Designing a minibinder against an Imm26 family immunity protein

The target is an Imm26 family immunity protein from Alphaproteobacteria.

Target sequence: MTKHSLPNGTVFLVPLKPDGFARGVIARSSPDGEIRFGYFIGPRIVQTADARHAAPKAEQAILMLRFGDQRLLKGTWPIIGLLPNWNPAEWPMVDHVRRDPLGLLKPLLVRYDDNDPEKIVSFEKLEHDLDLPTEGFAGSGYVENVLSSLLK

Starting binder sequence: ANEFFKYYIKKAREIDDPNKVKKSLKAMIYDQLKQESDDDDVDYSELDELFSEIEELDEEEFDEFLEKLEELDESILQNALDLIRLIRKILKQ

A model of the two together, with the target as the first chain:
């Protein structure tokens, strides 16, 4: 039942430190809802009423991550609406890069299925890094901390 | 995710510098544990304990350790905590 209440195109708020919010958009979901792909959008919003003023656009995203929906289900990340006329082509499932933090191995380009953010369809060794999201699964604390840092 | 880990282990076994590989593996798991955390404070104490044991492995023992990691079933390597649990299990053998 709760998984049916989080369709792609859902818009939500992520509380930031020390205050305010960022907006998030669910762009893709695994079949069981355990993994979502999200666009996270600035600027920092002080009042929740301001969050509904203009619909978010994908090009406004400052962060894109695969993440778990536990705080959406609990209400800690409030849901504020659903994008009208949802078109997944406007919110692509982008390629990711897995990086070796000490640089021992070349970066790895990770391509996901267009619809399922849990399903990797290919890997490719890169000669040089690319400006793409870091591959991995983001916990809600990580998302809040990174967004808080990016949206000073 | 798990496919990157298997790729990493396969390539790591080709590197003739076990100490660099140990450090890189530790850093990779640290980053993954941090990224996956729902909490502000990440507890690294178990990872630190495991890597103090891994640092004591000689070259042959470490290669055997990497071989066991490479043989793990991808379906059970879903997150950093599962990986840490499996590493502890391997080190007890």
């Amino acid at each position: 039942m709760t998984k049916h209440s989080l369709p792609n195109g859902t818009v939500f708020l992520v509380p930031l430190k020390p205050d305010g919010f960022a907006r998030g958009v669910i762009a893709r979901s695994s079949p069981d809802g355990e993994i979502r792909f999200g666009y996270f959008i600035g600027p920092r919003i002080v009042q929740t009423a301001d969050a509904r003023h203009a619909a978010p656009k994908a090009e406004q995203a400052i962060l894109m991550l695969r993440f778990g929906d536990q705080r959406l289900l609990k209400g800690t990340w409030p849901i504020i609406g659903l994008l009208p006329n949802w078109n997944p082509a406007e919110w692509p499932m982008v390629d990711h890069v897995r990086r070796d933090p000490l640089g021992l191995l070349k970066p790895l380009l990770v391509r996901y299925d267009d619809n399922d953010p849990e399903k990797i369809v290919s890997f490719e060794k890169l000669e040089h890094d690319l400006d793409l999201p870091t591959e991995g699964f983001a916990g809600s604390g990580y998302v809040e901390n990174v967004l808080s840092s990016l949206l000073k | 995710a798990n496919e990157f880990f298997k790729y990493y282990i396969k390539k790591a076994r080709e590197i003739d510098d076990p100490n660099k590989v140990k450090k890189s593996l530790k850093a990779m798991i640290y980053d993954q544990l941090k990224q996956e955390s729902d909490d502000d404070d990440v507890d690294y104490s178990e990872l630190d304990e495991l890597f103090s044991e891994i640092e004591e492995l000689d070259e042959e023992e470490f290669d055997e350790f990497l071989e066991k990691l490479e043989e793990l079933d991808e379906s059970i390597l879903q997150n950093a905590l599962d990986l840490i649990r499996l590493i502890r299990k391997i080190l007890k053998q």

All structures and binding effects described here are computed predictions rather than measurements.

The first design makes the binder mutations K23I/A27V/D38E. In helix 2, Lys23 grazes target Leu102 and Ala27 rests on Pro101 and Leu102, while Asp38, in the following loop, hydrogen-bonds to target Arg71, Ser140 and Gly141. The design underperforms badly in silico. It cannot be placed reliably on the target, so there are no contacts to explain the loss, and the starting sequence remains the parent.

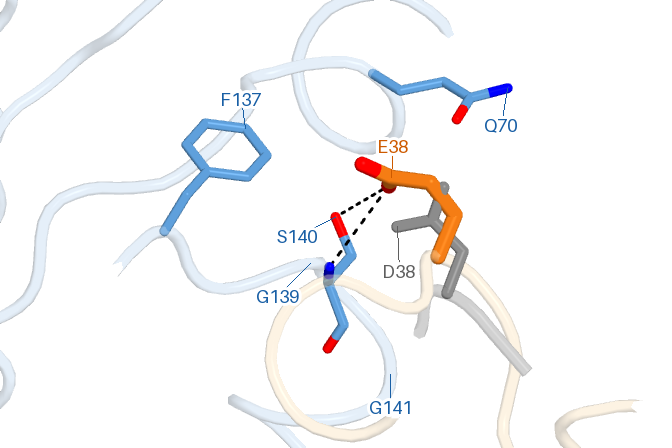
Binder mutation D38E near target Gln70, Ser140 and Gly141, with the old side chain gray, the new one orange and target residues blue. In every panel, a dashed line is a polar contact in that particular model; only those that persist from model to model count as bonds in the text.

F4L changes a helix 1 phenylalanine that lies against target Arg98 and Leu108. The mutation is predicted to boost binding and is carried forward. Leu4 keeps both partners and adds target Val110, Phe123 and Glu135. Elsewhere, binder Ile15 gains target Leu105, though binder Gln32 loses its hydrogen bond to target Arg98. A branched aliphatic side chain probably settles into this partly hydrophobic patch more closely than a flat ring can.

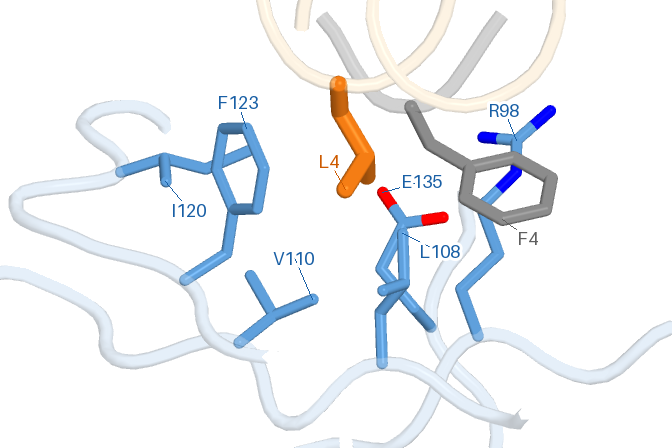
Binder mutation F4L among target Arg98, Leu108, Val110, Phe123 and Glu135.

Next comes A1G/L4Y/A27L. Ala1 only brushes target Ile120, Leu4 occupies the patch just described, and Ala27 sits on target Pro101 and Leu102. Together the mutations are expected to reduce affinity sharply, and none is kept. The Gly1 backbone hydrogen-bonds to target Glu135 and Leu27 finds no new partner, while Tyr4 retains only target Arg98 and Leu108. That return to the phenylalanine's contacts makes the ring a suspect, although this design does not isolate it.

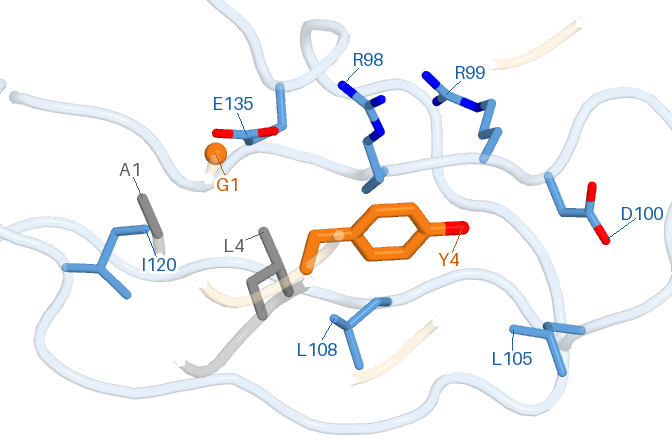
Binder mutations L4Y/A1G with target Arg98, Leu108, Ile120 and Glu135.

N2L/K11E/D31Q alters Asn2, which has no persistent target contact, Lys11, which skims target Leu105, and Asp31, which leans on target Pro101. This design outperforms the parent in silico and replaces it, adding all three mutations to F4L. Leu2 still has no steady partner and Gln31 stays on Pro101, but Glu11 now forms a salt bridge with target Lys125. Reversing the charge near a target lysine is a plausible source of the gain, though the other two mutations may contribute.

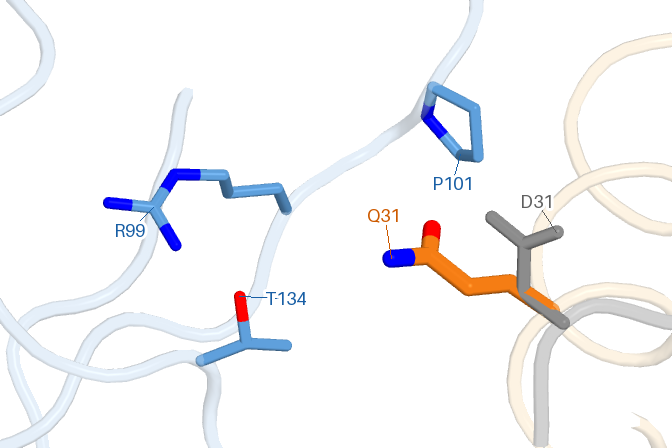
Binder mutation D31Q beside target Arg99, Pro101 and Thr134.

M28Y/Q35R/E36Q lies entirely in helix 2. Met28 contacts target Asp100, Pro101 and Leu105. Gln35 lies along target Gly136, Phe137, Ala138 and Tyr142, with a main-chain hydrogen bond to Gly139, and Glu36 just reaches target Phe137 and Gly139. The combination is predicted to diminish binding, so the parent stands. Arg35 adds hydrogen bonds to target Thr134 and Tyr142, Gln36 settles on Phe137, and Tyr28 trades the methionine's partners for target Arg98. Meanwhile binder Tyr8 loses the hydrogen bonds it makes in the parent to the backbone of target Arg98 and Lys106. The losses around Met28 and Tyr8 may outweigh the new bonds.

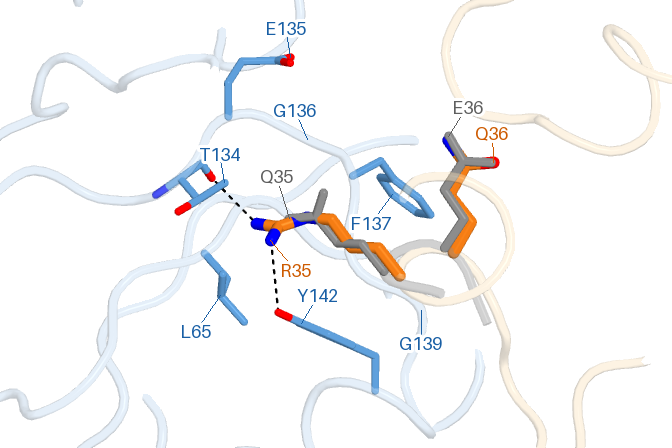
Binder mutations Q35R/E36Q with target Thr134, Phe137 and Tyr142.

In E3T/A12T/E36F, the outgoing Glu3 rests against target Phe123, while Ala12 is at the fringe of target Leu105 and Glu36 at that of Phe137 and Gly139. Predicted binding is greatly diminished, and the design is dropped. Thr3 all but lets go of Phe123, Thr12 adds nothing, and Phe36 packs against target Phe137. Binder Tyr8 again loses its bonds to the target backbone, which may matter, but the three mutations cannot be separated here.

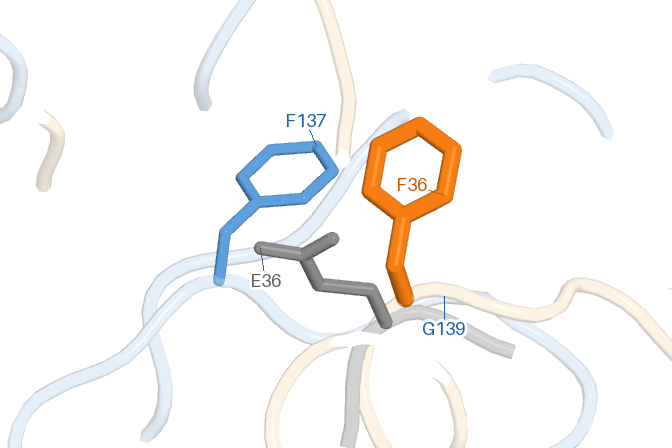
Binder mutation E36F beside target Phe137 and Gly139.

A12Y/D38N/D40P changes Ala12, near target Leu105, and two loop aspartates. Asp38 bonds to target Arg71, Ser140 and Gly141, and Asp40 makes a salt bridge to target Lys17 and a hydrogen bond to Asn145. In silico the design performs about as well as the parent, which is retained. Tyr12 hydrogen-bonds to target Asp100 and covers Leu104 and Leu105. Asn38 gains target Gln70 but loses Gly141, and Pro40 gives up both polar interactions of the aspartate. Gains on helix 1 may be cancelling losses in the loop.

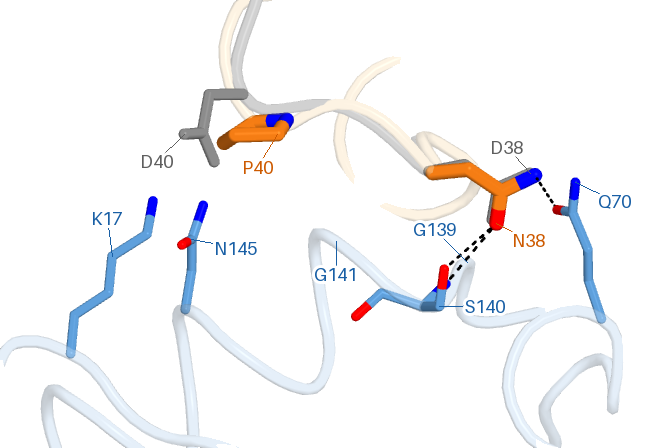
Binder mutations D38N/D40P with target Lys17, Gln70, Ser140 and Asn145.

A12G/I15L/E36Q replaces the lightly engaged Ala12 and Glu36 along with Ile15, a loop residue nestled against target Leu104 and Leu105. A large reduction in affinity is expected, and the parent is unchanged. Gly12 has no lasting contact, Leu15 only grazes target Leu105, and Gln36 lies on target Phe137. Binder Ser37 also loses a main-chain bond to target Gly141. A looser hold on the two target leucines could be responsible, as could glycine's low helix propensity or the change at position 36.

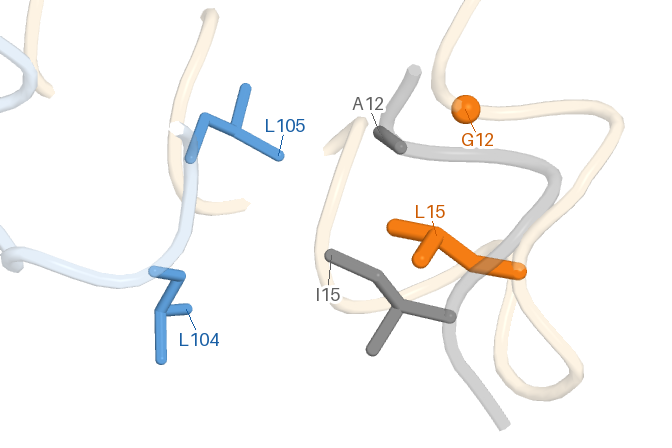
Binder mutations I15L/A12G next to target Leu104 and Leu105.

A12L, on its own, enlarges the alanine that just reaches target Leu105. Predicted binding is essentially unchanged, and the mutation is not adopted. Leu12 does pack against Leu105, but binder Ile15 loses its contact with the same residue, so one hydrophobic contact seems simply to substitute for another.

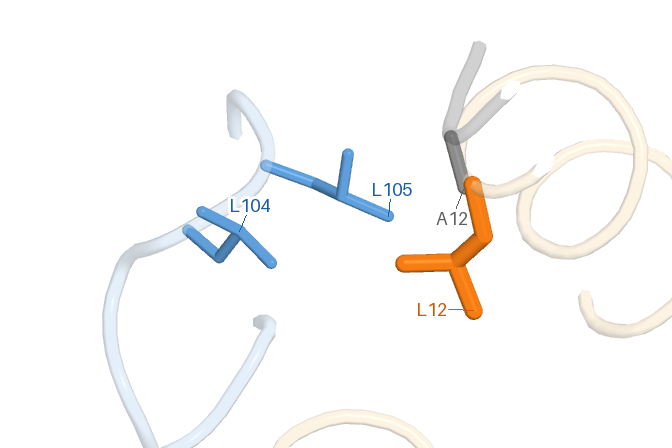
Binder mutation A12L next to target Leu104 and Leu105.

E3D/Q32N/Q35M shortens Glu3, which lies on target Phe123, and Gln32, which brushes target Arg98, and also replaces Gln35 on the target surface around Phe137 and Tyr142. The design underperforms in silico and is set aside. Met35 keeps the glutamine's contacts and adds target Thr134, Asn32 remains marginal, and Asp3 makes only glancing contact with target Ile120 and Phe123. Poorer packing at position 3 may contribute, along with the renewed loss of binder Tyr8's hydrogen bonds.

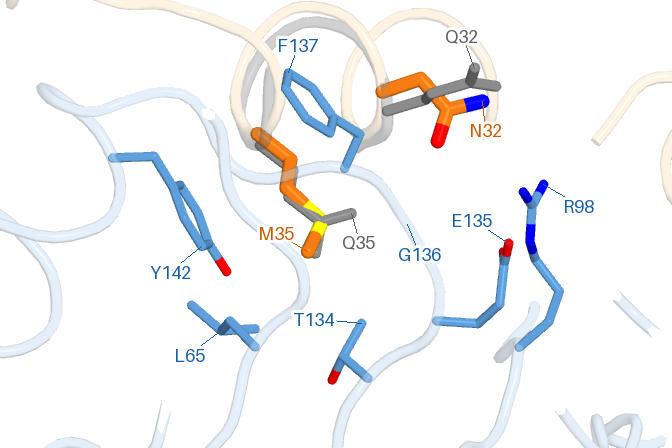
Binder mutations Q35M/Q32N with target Arg98, Thr134, Phe137 and Tyr142.

E36F now appears alone, replacing the glutamate at the edge of target Phe137 and Gly139. It is predicted to diminish binding severely and is not kept. Phe36 packs against Phe137, yet binder Tyr8, over on helix 1, loses its packing on target Arg98 and its bonds to the Arg98 and Lys106 backbone. Accommodating the ring may shift the way the whole binder sits. This mutation could by itself account for the result of E3T/A12T/E36F, and it shows that a residue with little direct contact is not necessarily free to change.

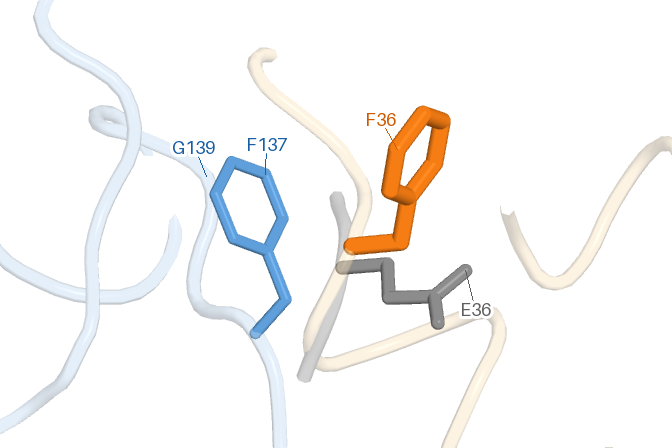
The single binder mutation E36F with target Phe137 and Gly139.

L4R/Y7L/D40H involves both helix 1 and the loop. In this parent Leu4 contacts target Arg98, Val110, Ile120, Phe123 and Glu135, Tyr7 covers target Leu108 and Phe123, and Asp40 engages target Lys17 and Asn145. The design underperforms by a wide margin in silico and is discarded. Arg4 forms a salt bridge with target Glu135 but leaves Arg98, Val110 and Ile120, Leu7 keeps only target Leu108, and His40 hydrogen-bonds to target Lys17, Glu144 and Asn145. The new polar contacts apparently cannot repay the lost hydrophobic packing and the Tyr8 hydrogen bonds, which disappear here too.

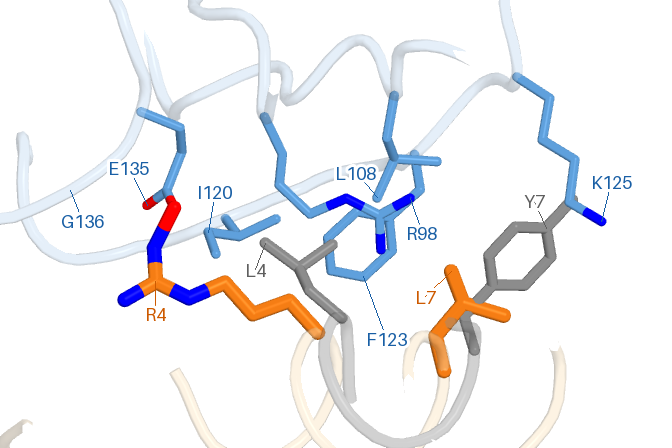
Binder mutations L4R/Y7L among target Arg98, Leu108, Ile120, Phe123 and Glu135.

L4Y changes only the leucine in the patch around target Val110 and Ile120. This is expected to reduce affinity, so Leu4 stays. Tyr4 holds target Arg98 and Phe123 but misses Val110, Ile120 and Glu135. Phenylalanine, tyrosine and arginine all fail to engage Val110, which suggests that leucine's advantage lies in its shape as well as its hydrophobicity.

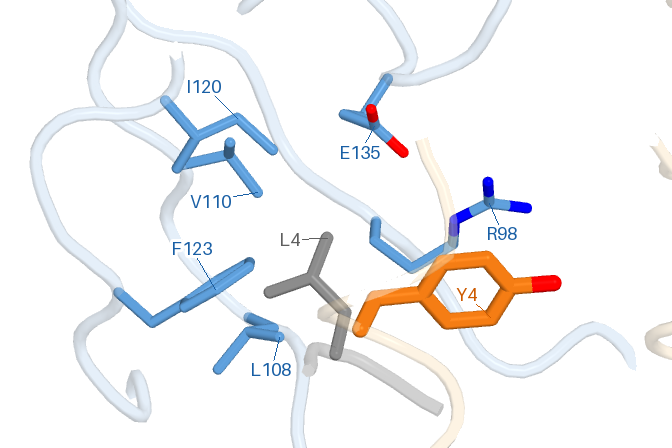
Binder mutation L4Y among target Arg98, Val110, Ile120 and Phe123.

Q35N/E36D/D40R shortens Gln35 and Glu36, both beside target Phe137 and Gly139, and reverses the charge of Asp40, the partner of target Lys17. Binding is predicted to diminish steeply, and the parent is kept. No dependable model of the complex emerges, so contacts cannot explain the result. Repulsion between binder Arg40 and target Lys17 is one possibility, and the shorter reach of Asn35 is another.

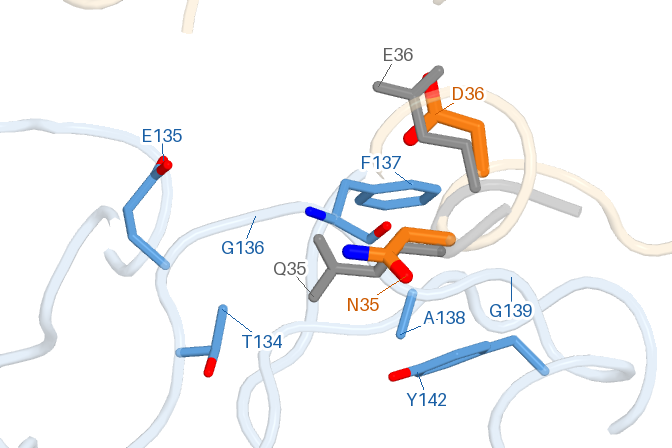
Binder mutations Q35N/E36D near target Gly136, Phe137, Gly139 and Tyr142.

A12K/K20S/Q35F replaces Ala12 near target Leu105, Lys20 on target Leu104, and Gln35 against target Phe137 and its neighbours. These mutations are expected to reduce affinity substantially and are not carried forward. Phe35 preserves the old contacts and adds target Leu65 and Thr134, but Lys12 only skims the target and Ser20 has no steady partner. Binder Ile15 comes off target Leu104 and Leu105, and binder Ser24 loses its hydrogen bond to target Asp100. Releasing this target loop probably costs more than any extra packing at position 35 returns.

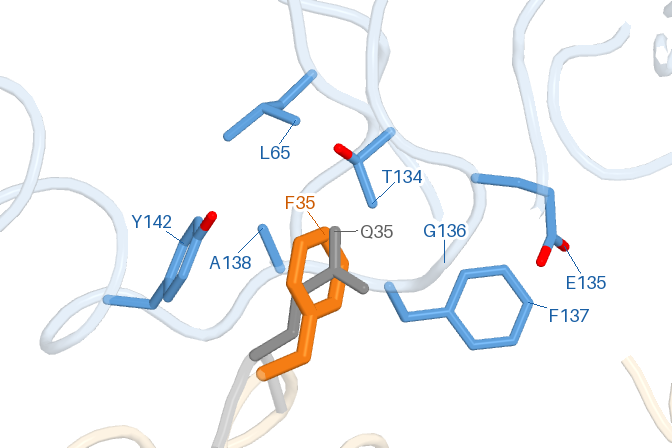
Binder mutation Q35F with target Leu65, Thr134, Phe137 and Tyr142.

The best design overall is therefore N2L/F4L/K11E/D31Q, which far outperforms the starting binder in silico and has a confidently predicted interface.

Final binder sequence: ALELFKYYIKEAREIDDPNKVKKSLKAMIYQQLKQESDDDDVDYSELDELFSEIEELDEEEFDEFLEKLEELDESILQNALDLIRLIRKILKQ

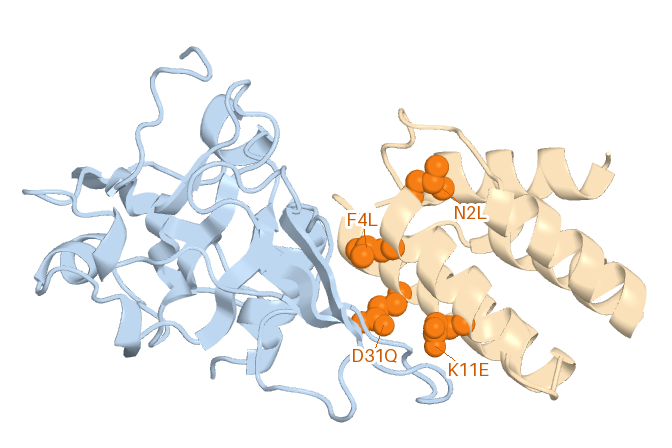
The whole final complex, with the target pale blue, the binder pale orange and the side chains that differ from the start as orange spheres.

The predictions favor a binder whose first helix fits closely onto the target's strands. Position 4 prefers leucine, the one improvement isolated by a single mutation, which reaches target Val110, Ile120 and Phe123. Around it, the best design has Glu3 on target Phe123, Tyr7 over target Leu108 and Phe123, Tyr8 bonded to the backbone of target Arg98 and Lys106, and an acidic residue at position 11 opposite target Lys125.

The target loop from Asp100 to Leu105 is held by binder Ile15, Lys20, Ser24, Ala27, Met28 and Gln31, mostly through packing, with the serine supplying a hydrogen bond. Farther along, binder Gln35 lies against target Phe137 and Tyr142, binder Ser37 and Asp38 make main-chain bonds around target Gly141, and the acidic Asp40 pairs with target Lys17. These residues were changed only in combinations or not at all, so their individual requirements are less certain.

The predictions argue for keeping glutamate at binder position 36, and most clearly against phenylalanine there or an aromatic ring at position 4. More tentatively, they disfavor arginine at position 4 and changes that loosen the hold on target Leu104 and Leu105. Position 12 accepts a larger side chain without evident benefit. Above all, a new local contact should be judged by what it displaces, since every design seen to lose the Tyr8 hydrogen bonds underperforms in silico.